# Side-chain swaps in a minibinder against N-acetylglutamate synthase

The starting design is a 92-residue minibinder set against two neighboring patches of N-acetylglutamate synthase from Longilinea arvoryzae. All structures and binding changes here come from computational prediction, not measurement.

Target sequence: MTNPEPFLRAAEMADIPVLIELRLAMFQSMGCCDPNILAEVAAASETYMNAHLADGRFRAWLVEVDGQIAATGGLILREAPPAYHNLSGREGYIMGIYTRPEFRHRGLATAIMKRILVLLQEEGIPRATLRASQEGRLLYEKMGFEQTSEMKLELEDFDPEKPG

Starting binder: MKKVSALINLNEAGDVKAIKVEYKGKEYSLEKLDFENNKMLILSKSGKEKWVSFSEAKVVKIPDPEFTKEVFKDYIESGIIPSFDELFKIDQ

In silico complex, binder last:
């Protein structure tokens, strides 16, 4: 029996297949079980990850336990115009945090989050953002995140002929 | 419309200490609640997930009761669930 201690590492190009597998598993856990949609997501994700894991715009981490990939998390580096609280304009968007069911409640997602936040600090990136569900808001607030007033519109619902 | 509030995912961060439930004599982690169908998603130690009726399981441990109450606060205030104690049968 090997040592069951978690091993956290940066993902590399060779990890793209397992990154996609875990991302599909995450979407399935959120309710998307249509195999045609999942196949389209897999193909699009492969294109995206081949381009942006290679150029560093997308970064990812994996946790290994007993020779299995147990958890993952991603980071997208973004730029915006300089602002009062972020003169560099740089920020890290944390996304795609997922832990396989059999490895949940072991602190793996927290370990990934901490690794990403430390990396952002070390690179001088002053802000991290994420999208939280209603249920997750309180957990992230305990970690130090503050809710913002960001709003979303799905443009397929936008009708320029309609008032309001 | 109560669509978003029909399903509550208690495992958002992946690492929240699990509420424990007993179902047919075995202990499971509580992962999701579905108030439209009165079912809960329970997780075995081996990682198997199963939907069971609220009436078939009993909460046996809440690791962080104050945090858990805060998670459900908005759902109670919106009328989606009647109360934290009634939902989990803590005082029953």
């Amino acid at each position: 029996m090997t040592n069951p201690e978690p091993f956290l590492r940066a993902a590399e190009m060779a990890d793209i297949p397992v990154l996609i597998e875990l991302r599909l598993a995450m979407f399935q856990s959120m309710g998307c079980c249509d195999p045609n949609i999942l196949a389209e997501v897999a193909a699009a994700s492969e294109t995206y990850m081949n381009a942006h894991l290679a150029d560093g715009r997308f970064r990812a981490w994996l946790v290994e336990v007993d020779g299995q990939i147990a958890a993952t998390g991603g980071l997208i580096l973004r730029e915006a115009p300089p602002a009062y609280h972020n003169l560099s304009g740089r920020e890290g968007y944390i996304m795609g945090i997922y832990t396989r069911p059999e490895f949940r409640h072991r602190g793996l997602a927290t370990a990934i989050m901490k690794r990403i936040l430390v990396l952002l600090q070390e690179e001088g990136i002053p802000r991290a953002t994420l999208r939280a569900s209603q249920e997750g808001r309180l957990l992230y607030e305990k970690m130090g995140f503050e809710q913002t007033s960001e709003m979303k519109l799905e443009l397929e619902d936008f009708d320029p002929e309609k008032p309001g | 419309m109560k669509k978003v509030s029909a399903l509550i995912n208690l495992n958002e961060a992946g690492d929240v200490k699990a509420i424990k439930v007993e179902y047919k004599g075995k202990e499971y982690s509580l992962e999701k609640l579905d108030f439209e169908n009165n079912k809960m998603l329970i997780l075995s130690k081996s990682g198997k997930e199963k939907w069971v009726s609220f009436s078939e399981a009993k909460v046996v441990k809440i690791p962080d009761p104050e945090f858990t109450k805060e998670v459900f606060k908005d759902y109670i205030e919106s009328g989606i669930i009647p109360s934290f104690d009634e939902l989990f049968k803590i005082d029953q």

Residues numbered above 92 are the target's, and lower numbers are the binder's unless marked otherwise.

The first patch is the target loop from P101 to G107 and the helix after it. Binder D15 hydrogen-bonds to backbone at the start of that helix, while E31, L43 and E49 gather around R104. The second patch is the target helix from Q134 to K142, met by the binder's first helix, with E12 bonding to nearby S133. Each candidate is built on the best design so far, called the parent.

## N11Y+E12D+E49N+E70S

N11 grazes R104 and H105, and E12 bonds to S133 and lies against G136. E49 meets P101 and forms a salt bridge with R104, while E70 rests on L138.

With these swaps introduced, predicted affinity falls, and the parent stays. The candidate has no reliable placement on the target. A shorter acid at 12 and a lost charge at 49 could each weaken a polar anchor.

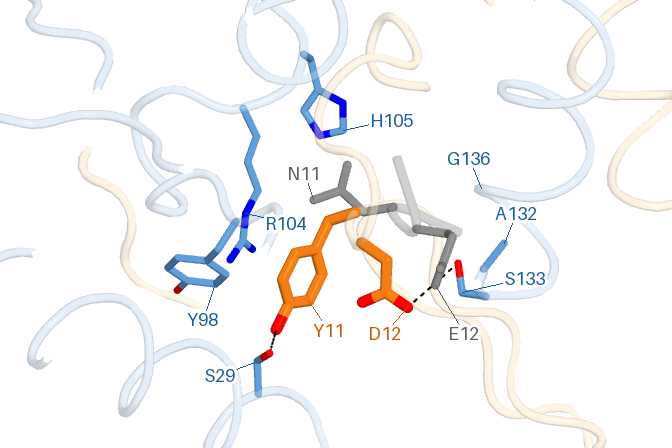
E12D and N11Y near target R104, H105, S133 and G136, with old side chains gray, new ones orange and target residues blue. These views use one predicted model apiece and draw its polar contacts as dashes; the description keeps to bonds found in a majority of the models.

## A6N+G14F+V16D+D74E

A6 has no lasting target contact. G14 and V16 bond to H105 through their backbones, and D74 only brushes Q134 and R137.

Predicted binding improves greatly, and this candidate becomes the parent. E74 hydrogen-bonds to Q134 and pairs with R137. F14 keeps a backbone bond to H105, D16 makes only glancing contact, and N6 stays clear. Nearby, E12 gains a bond to Y140, A13 meets E135, and D15 gains a backbone bond to H105 while losing one to G107. The binder loop may be better seated, though no single swap can take the credit.

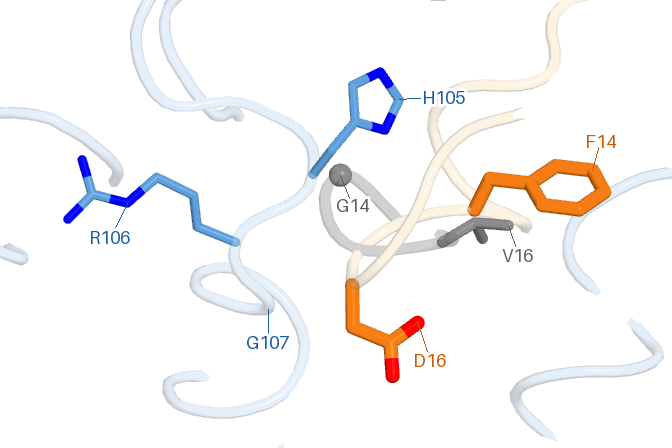
G14F and V16D beside target H105, R106 and G107, with the old binder overlaid on the new pose.

## N11R+E49Q+E70D

N11 leans on R104, E49 forms a salt bridge with it, and E70 skims L138.

The modelled interface is plausibly far less stable, with no dependable pose, so the parent stands. Adding a positive charge beside R104 while neutralizing one of its acidic partners probably makes that arginine harder to accommodate.

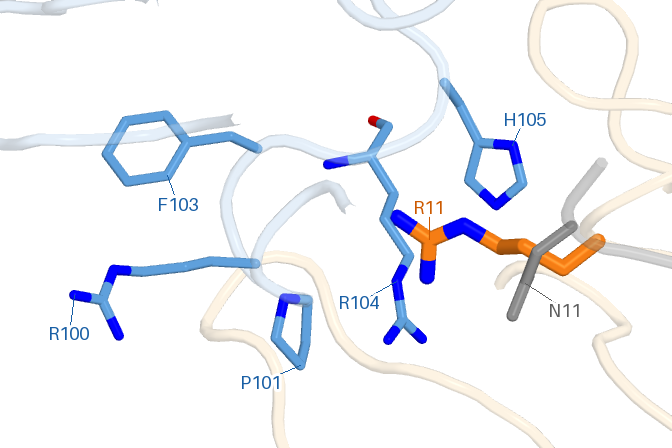
N11R near target P101, R104 and H105, overlaid on the parent's pose.

## E12D+D15S+K32L+V71T

E12 bonds to S133 and Y140, and D15 bonds along the stretch from H105 to T110. K32 bonds to the backbone of the target's S29, and V71 touches E135 and L138.

The prediction suggests much poorer binding, and the swaps are dropped. No convincing complex emerges. The first turn of a helix exposes backbone NH groups that suit an aspartate, so serine at 15 may be a weak substitute. D12 may also fall short of its partners.

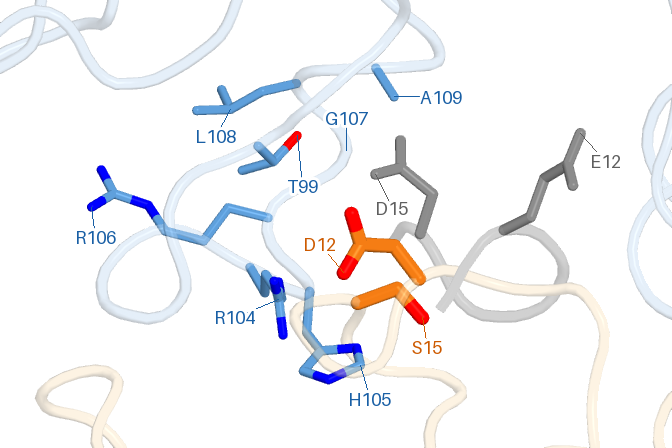
D15S and E12D near target H105 to A109, overlaid on the parent's pose.

## K17L+E31L+L43W+G47W

K17 grazes H105, while E31 pairs with R104 and bonds to H105. L43 lies against P101 and R104, and G47 brushes P101 and E102.

Next to the parent, this candidate is predicted to bind far worse and is set aside. Its position on the target is unresolved. Leucine cannot supply the polar contacts of E31, and two tryptophans may crowd the target loop.

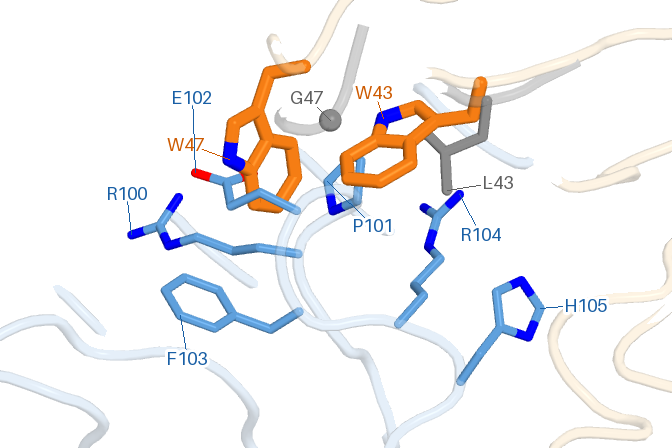
L43W and G47W by target R100 to H105, overlaid on the parent's pose.

## V4L+A13P+V71F

V4 touches Q134, A13 touches E135, and V71 sits against E135 and L138.

Computed affinity rises with these swaps, making this the new parent. L4 stays on Q134, and both P13 and F71 lie against E135. N9 now touches E135 and bonds to it through its own backbone, and E70 gains a salt bridge with K142. Lost are the I8 contact with E135 and the bonds from E12 and K32 to target backbone. Proline may stiffen the loop while the larger side chains fit the target helix more closely, but their effects cannot be separated.

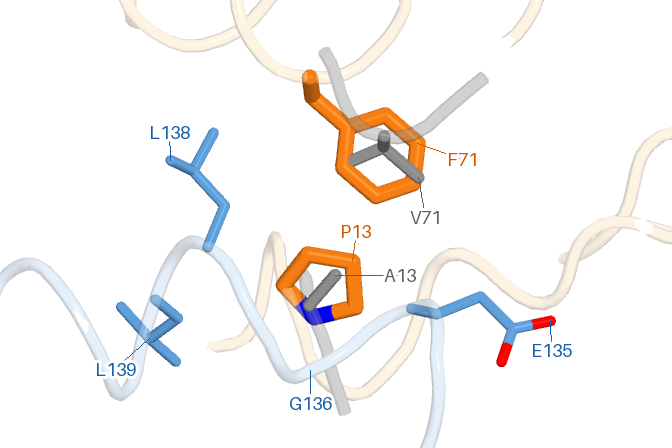
A13P and V71F beside target E135, G136, L138 and L139.

## A18K+E70Y+F71K

A18 sits against H105, E70 touches L138 and pairs with K142, and F71 covers E135.

Predicted binding deteriorates sharply, and the parent is kept. The model cannot place the candidate with confidence. Lysine at 18 brings bulk and charge near a basic target loop, and tyrosine at 70 cannot form a salt bridge. Either could contribute, as could losing the ring at 71.

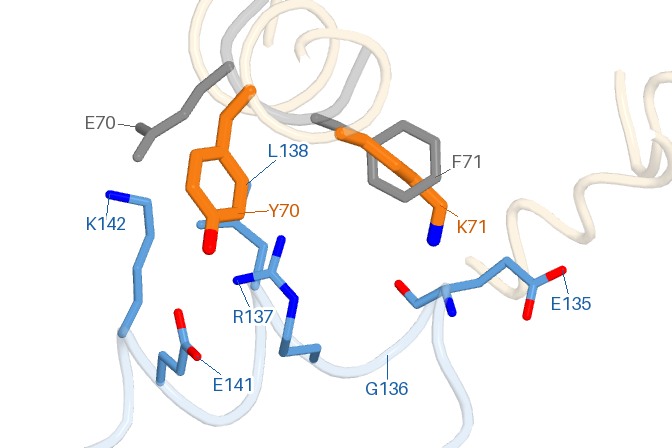
E70Y and F71K near target E135, L138 and K142, overlaid on the parent's pose.

## L4Y+N9P+N11H+A18P

L4 rests on Q134, N9 makes its backbone bond to E135, N11 touches R104, and A18 touches H105.

The computed interface is plausibly less stable, so the parent carries on. All four new residues keep their neighbors, and H11 adds H105. However, P9 loses the bond to E135, consistent with proline having no backbone NH. The E49 salt bridge and the D15 bond to H105 also go, and E12 comes close to like-charged E135. These polar costs probably outweigh the added touches.

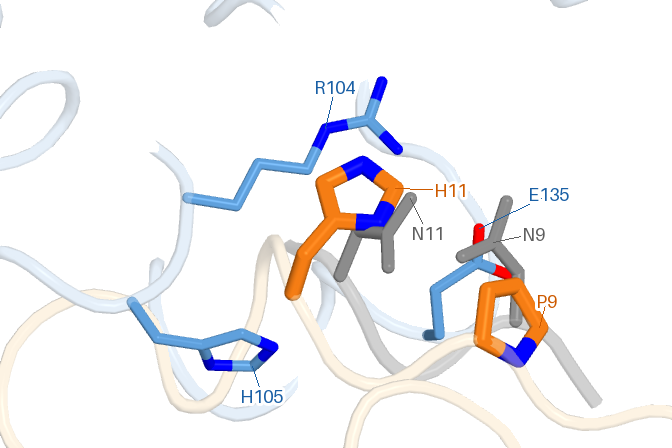
N11H and N9P beside target R104, H105 and E135.

## D16H+K45Y+S46L+E70F

D16 skims H105 to G107, and K45 and S46 skim E102. E70 meets L138 and K142.

The model suggests poorer binding, and nothing is carried forward. H16 settles against G107, while Y45 and L46 remain peripheral. F70 keeps L138 but gives up the salt bridge, and the F67 contact with L138 and E74 bond to Q134 disappear. A looser hold on this target helix is one possible cause.

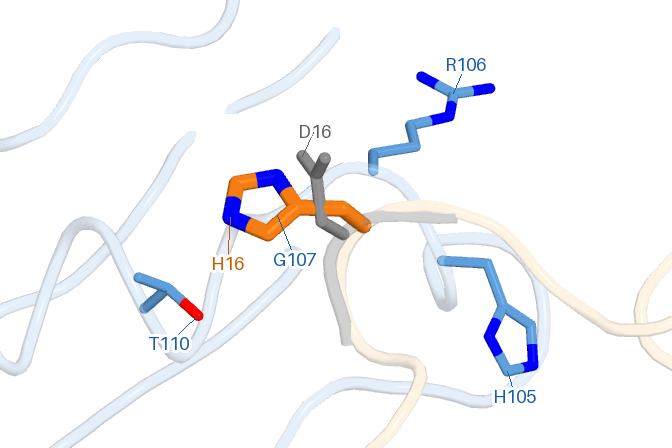
D16H near target H105, R106, G107 and T110.

## I8K+D15M+E31D+F71L

I8 grazes E135 and F71 lies against it. D15 bonds from H105 to T110, and E31 engages R104 and H105.

This candidate is expected to bind far worse than the parent, which stays. No trustworthy pose is found. Methionine cannot reproduce the side-chain hydrogen bonds of aspartate, making D15M a likely contributor among the four.

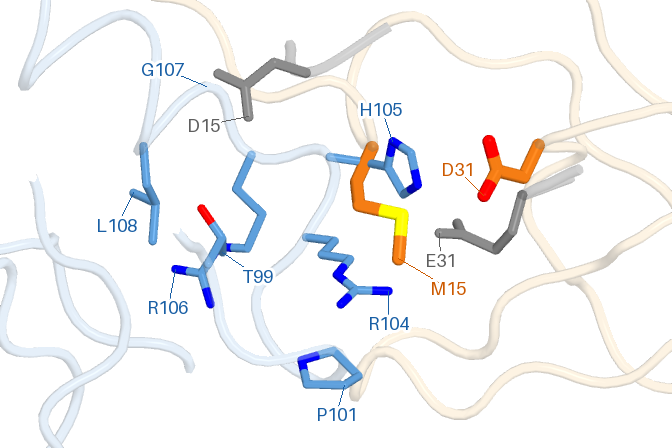
D15M and E31D near target R104 to L108, overlaid on the parent's pose.

## A18P+F67Y+F71V

A18 touches H105, F67 lies across L138 and K142, and F71 rests on E135.

With these swaps in place, modelled affinity falls, and the parent holds. P18 and Y67 keep the old contacts, but V71 only brushes E135 and L138. I8 regains E135, while N9 no longer lies against it and the E70 salt bridge breaks. This partly reverses the changes that arrived with F71, hinting that its bulk helps position the binder.

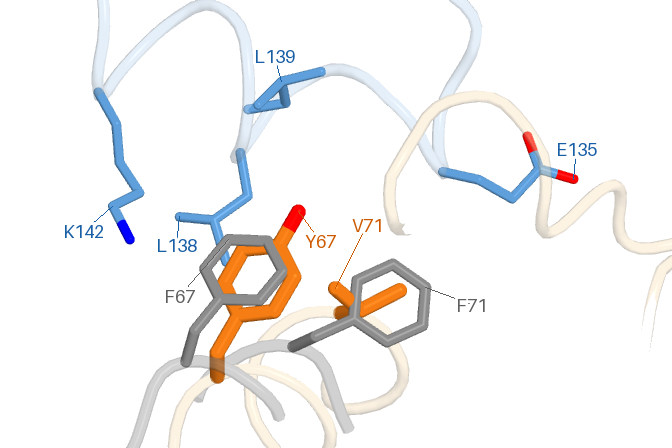
F67Y and F71V beside target E135, L138, L139 and K142.

## A18P+F67I+I80L

A18 meets H105 and F67 meets L138 and K142, while I80 has no regular target partner.

Computed binding deteriorates, and the candidate is discarded. P18 still touches H105 and L80 stays clear. I67 loses steady contact, and E74 loses its bond to Q134, although S5 gains one. Isoleucine may lack the reach of an aromatic ring. A18P is also a suspect, since all candidates carrying it so far are predicted to bind worse.

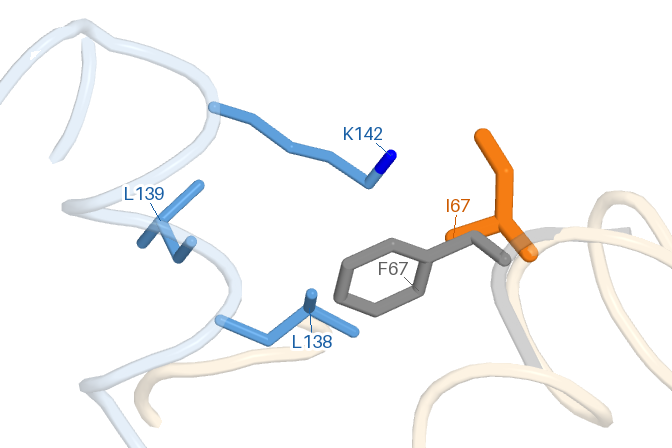
F67I near target L138, L139 and K142.

## L10T+L43Q+E49Y+E70I

L10 grazes H105, L43 rests on P101 and R104, E49 pairs with R104, and E70 meets L138 and K142.

The predicted interface is plausibly much less stable, leaving the parent in place. T10 drifts out of contact, Q43 bonds to the backbone of P101, Y49 lies against P101, and I70 keeps L138. Both salt bridges go, though D64 picks up K142, and D15 loses contacts with A109 and T110. Stripping two partners from R104 may unsettle the whole loop patch.

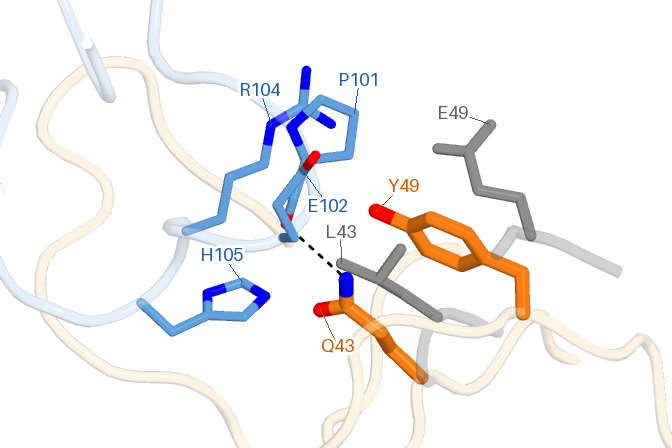
L43Q and E49Y beside target P101, E102, R104 and H105.

## S29A+S46N+E74D

The binder's S29 skims H105 and S46 skims E102. E74 bonds to Q134 and pairs with R137.

The calculation suggests essentially unchanged binding, and the parent is retained. A29 and N46 remain marginal, while D74 has no steady contact. The E74 salt bridge therefore looks dispensable here, perhaps because an exposed ion pair gains little over contact with water. That argues against crediting D74E alone for the earlier large gain.

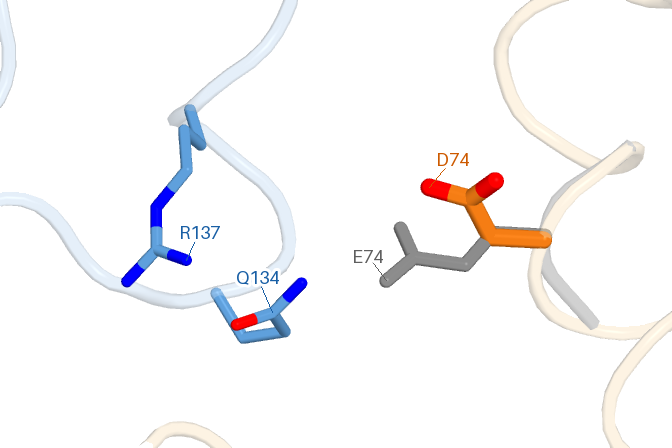
E74D near target Q134 and R137.

## K17N+K20I+E31D+L43V

K17 brushes H105 and K20 has no steady partner. E31 bonds to R104 and H105 and lies along the histidine, while L43 touches P101 and R104.

Against the parent, predicted binding is far worse, so the swaps are not kept. N17 and I20 add no contacts. D31 keeps both polar interactions but no longer lies along H105, and V43 reaches only P101. Shorter side chains may leave gaps here, though these modest changes do not fully explain so large a drop.

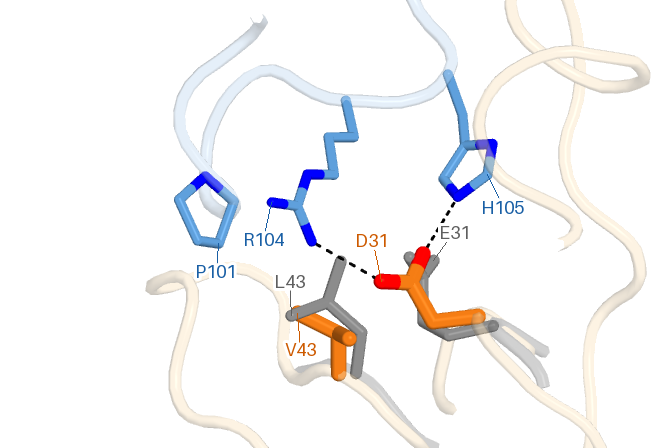
E31D and L43V beside target P101, R104 and H105.

## P13Y+K17V+E31D+F67K

P13 rests on E135, K17 grazes H105, E31 holds R104 and H105, and F67 covers L138 and K142.

Predicted affinity falls with this set, and the parent remains. Y13 shifts to L138 and L139, and V17 makes a backbone bond to H105. D31 keeps only its salt bridge, and K67 loses steady contact. The new contacts apparently cannot make up for a shorter acid and for a lysine that replaces a ring near positive K142.

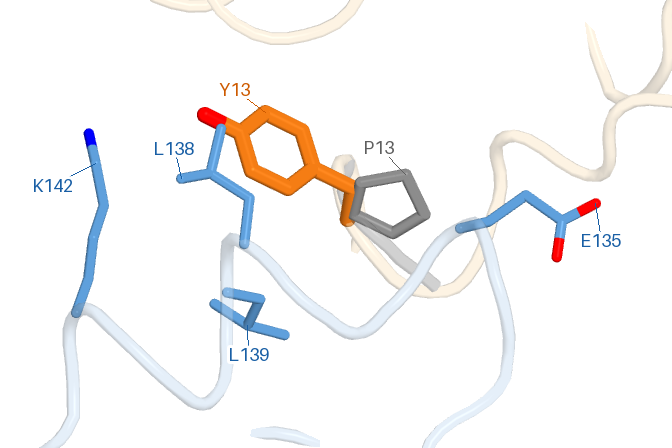
P13Y near target E135, L138, L139 and K142.

## L7N+L10E+A18I+E31A

L7 brushes E135, L10 brushes H105, A18 sits against H105, and E31 engages R104 and H105.

Modelled binding deteriorates severely, and the parent is unchanged. The candidate finds no well-defined pose. Alanine removes the polar contacts at 31, and isoleucine may crowd H105. Replacing two leucines with polar residues could also disturb the binder's own fold.

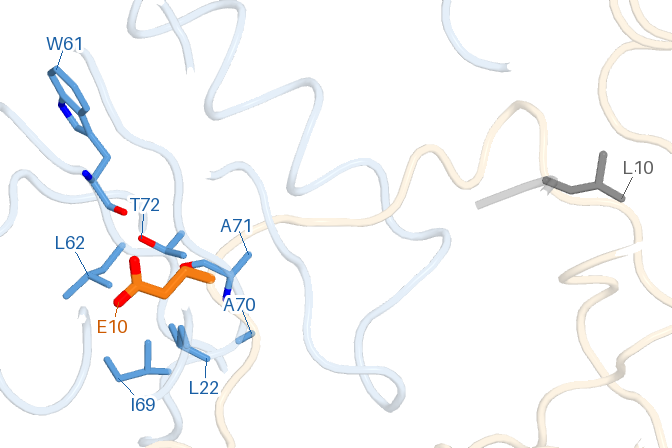
L10E near the target's L22, W61, L62 and I69 to T72, overlaid on the parent's pose.

## The resulting design and what the target favors

The best design combines A6N+G14F+V16D+D74E with V4L+A13P+V71F. It is predicted to bind far better than the start, with a confidently modelled interface.

Final binder: MKKLSNLINLNEPFDDKAIKVEYKGKEYSLEKLDFENNKMLILSKSGKEKWVSFSEAKVVKIPDPEFTKEFFKEYIESGIIPSFDELFKIDQ

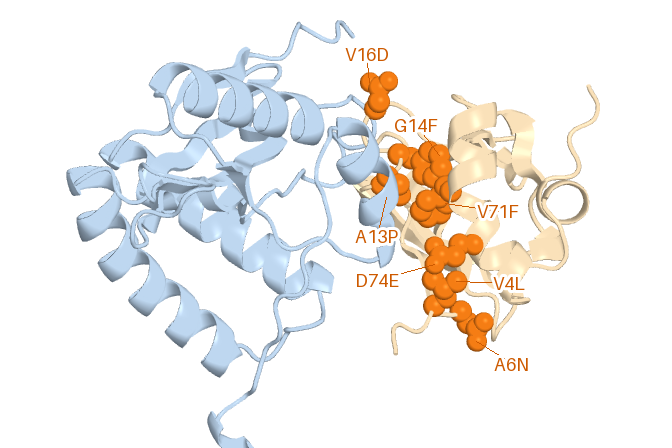
The final complex, with the target pale blue, the binder pale orange and side chains that differ from the start shown as orange spheres.

Because swaps always come in groups, preferences at single positions are inferences. At the target's loop patch, the predictions favor aspartate at binder position 15 to cap the helix around A109 and T110. They favor glutamates at 31 and 49 around R104, leucine at 43 against P101 and R104, and a small alanine at 18 beside H105.

At the helical patch, they favor glutamate at 12 to reach S133 and Y140, and a free backbone NH at 9 for E135. Proline at 13 and phenylalanine at 71 lie against E135, while phenylalanine at 67 and glutamate at 70 meet L138 and K142. Position 74 appears more tolerant.

The predictions disfavor shortening or neutralizing the acids at 12, 15, 31, 49 and 70, adding positive charge beside R104 or K142, and giving up the rings at 67 and 71. Where the target offers a charged or hydrogen-bonding partner, they favor a side chain that matches it in both chemistry and reach over one that merely adds hydrophobic bulk.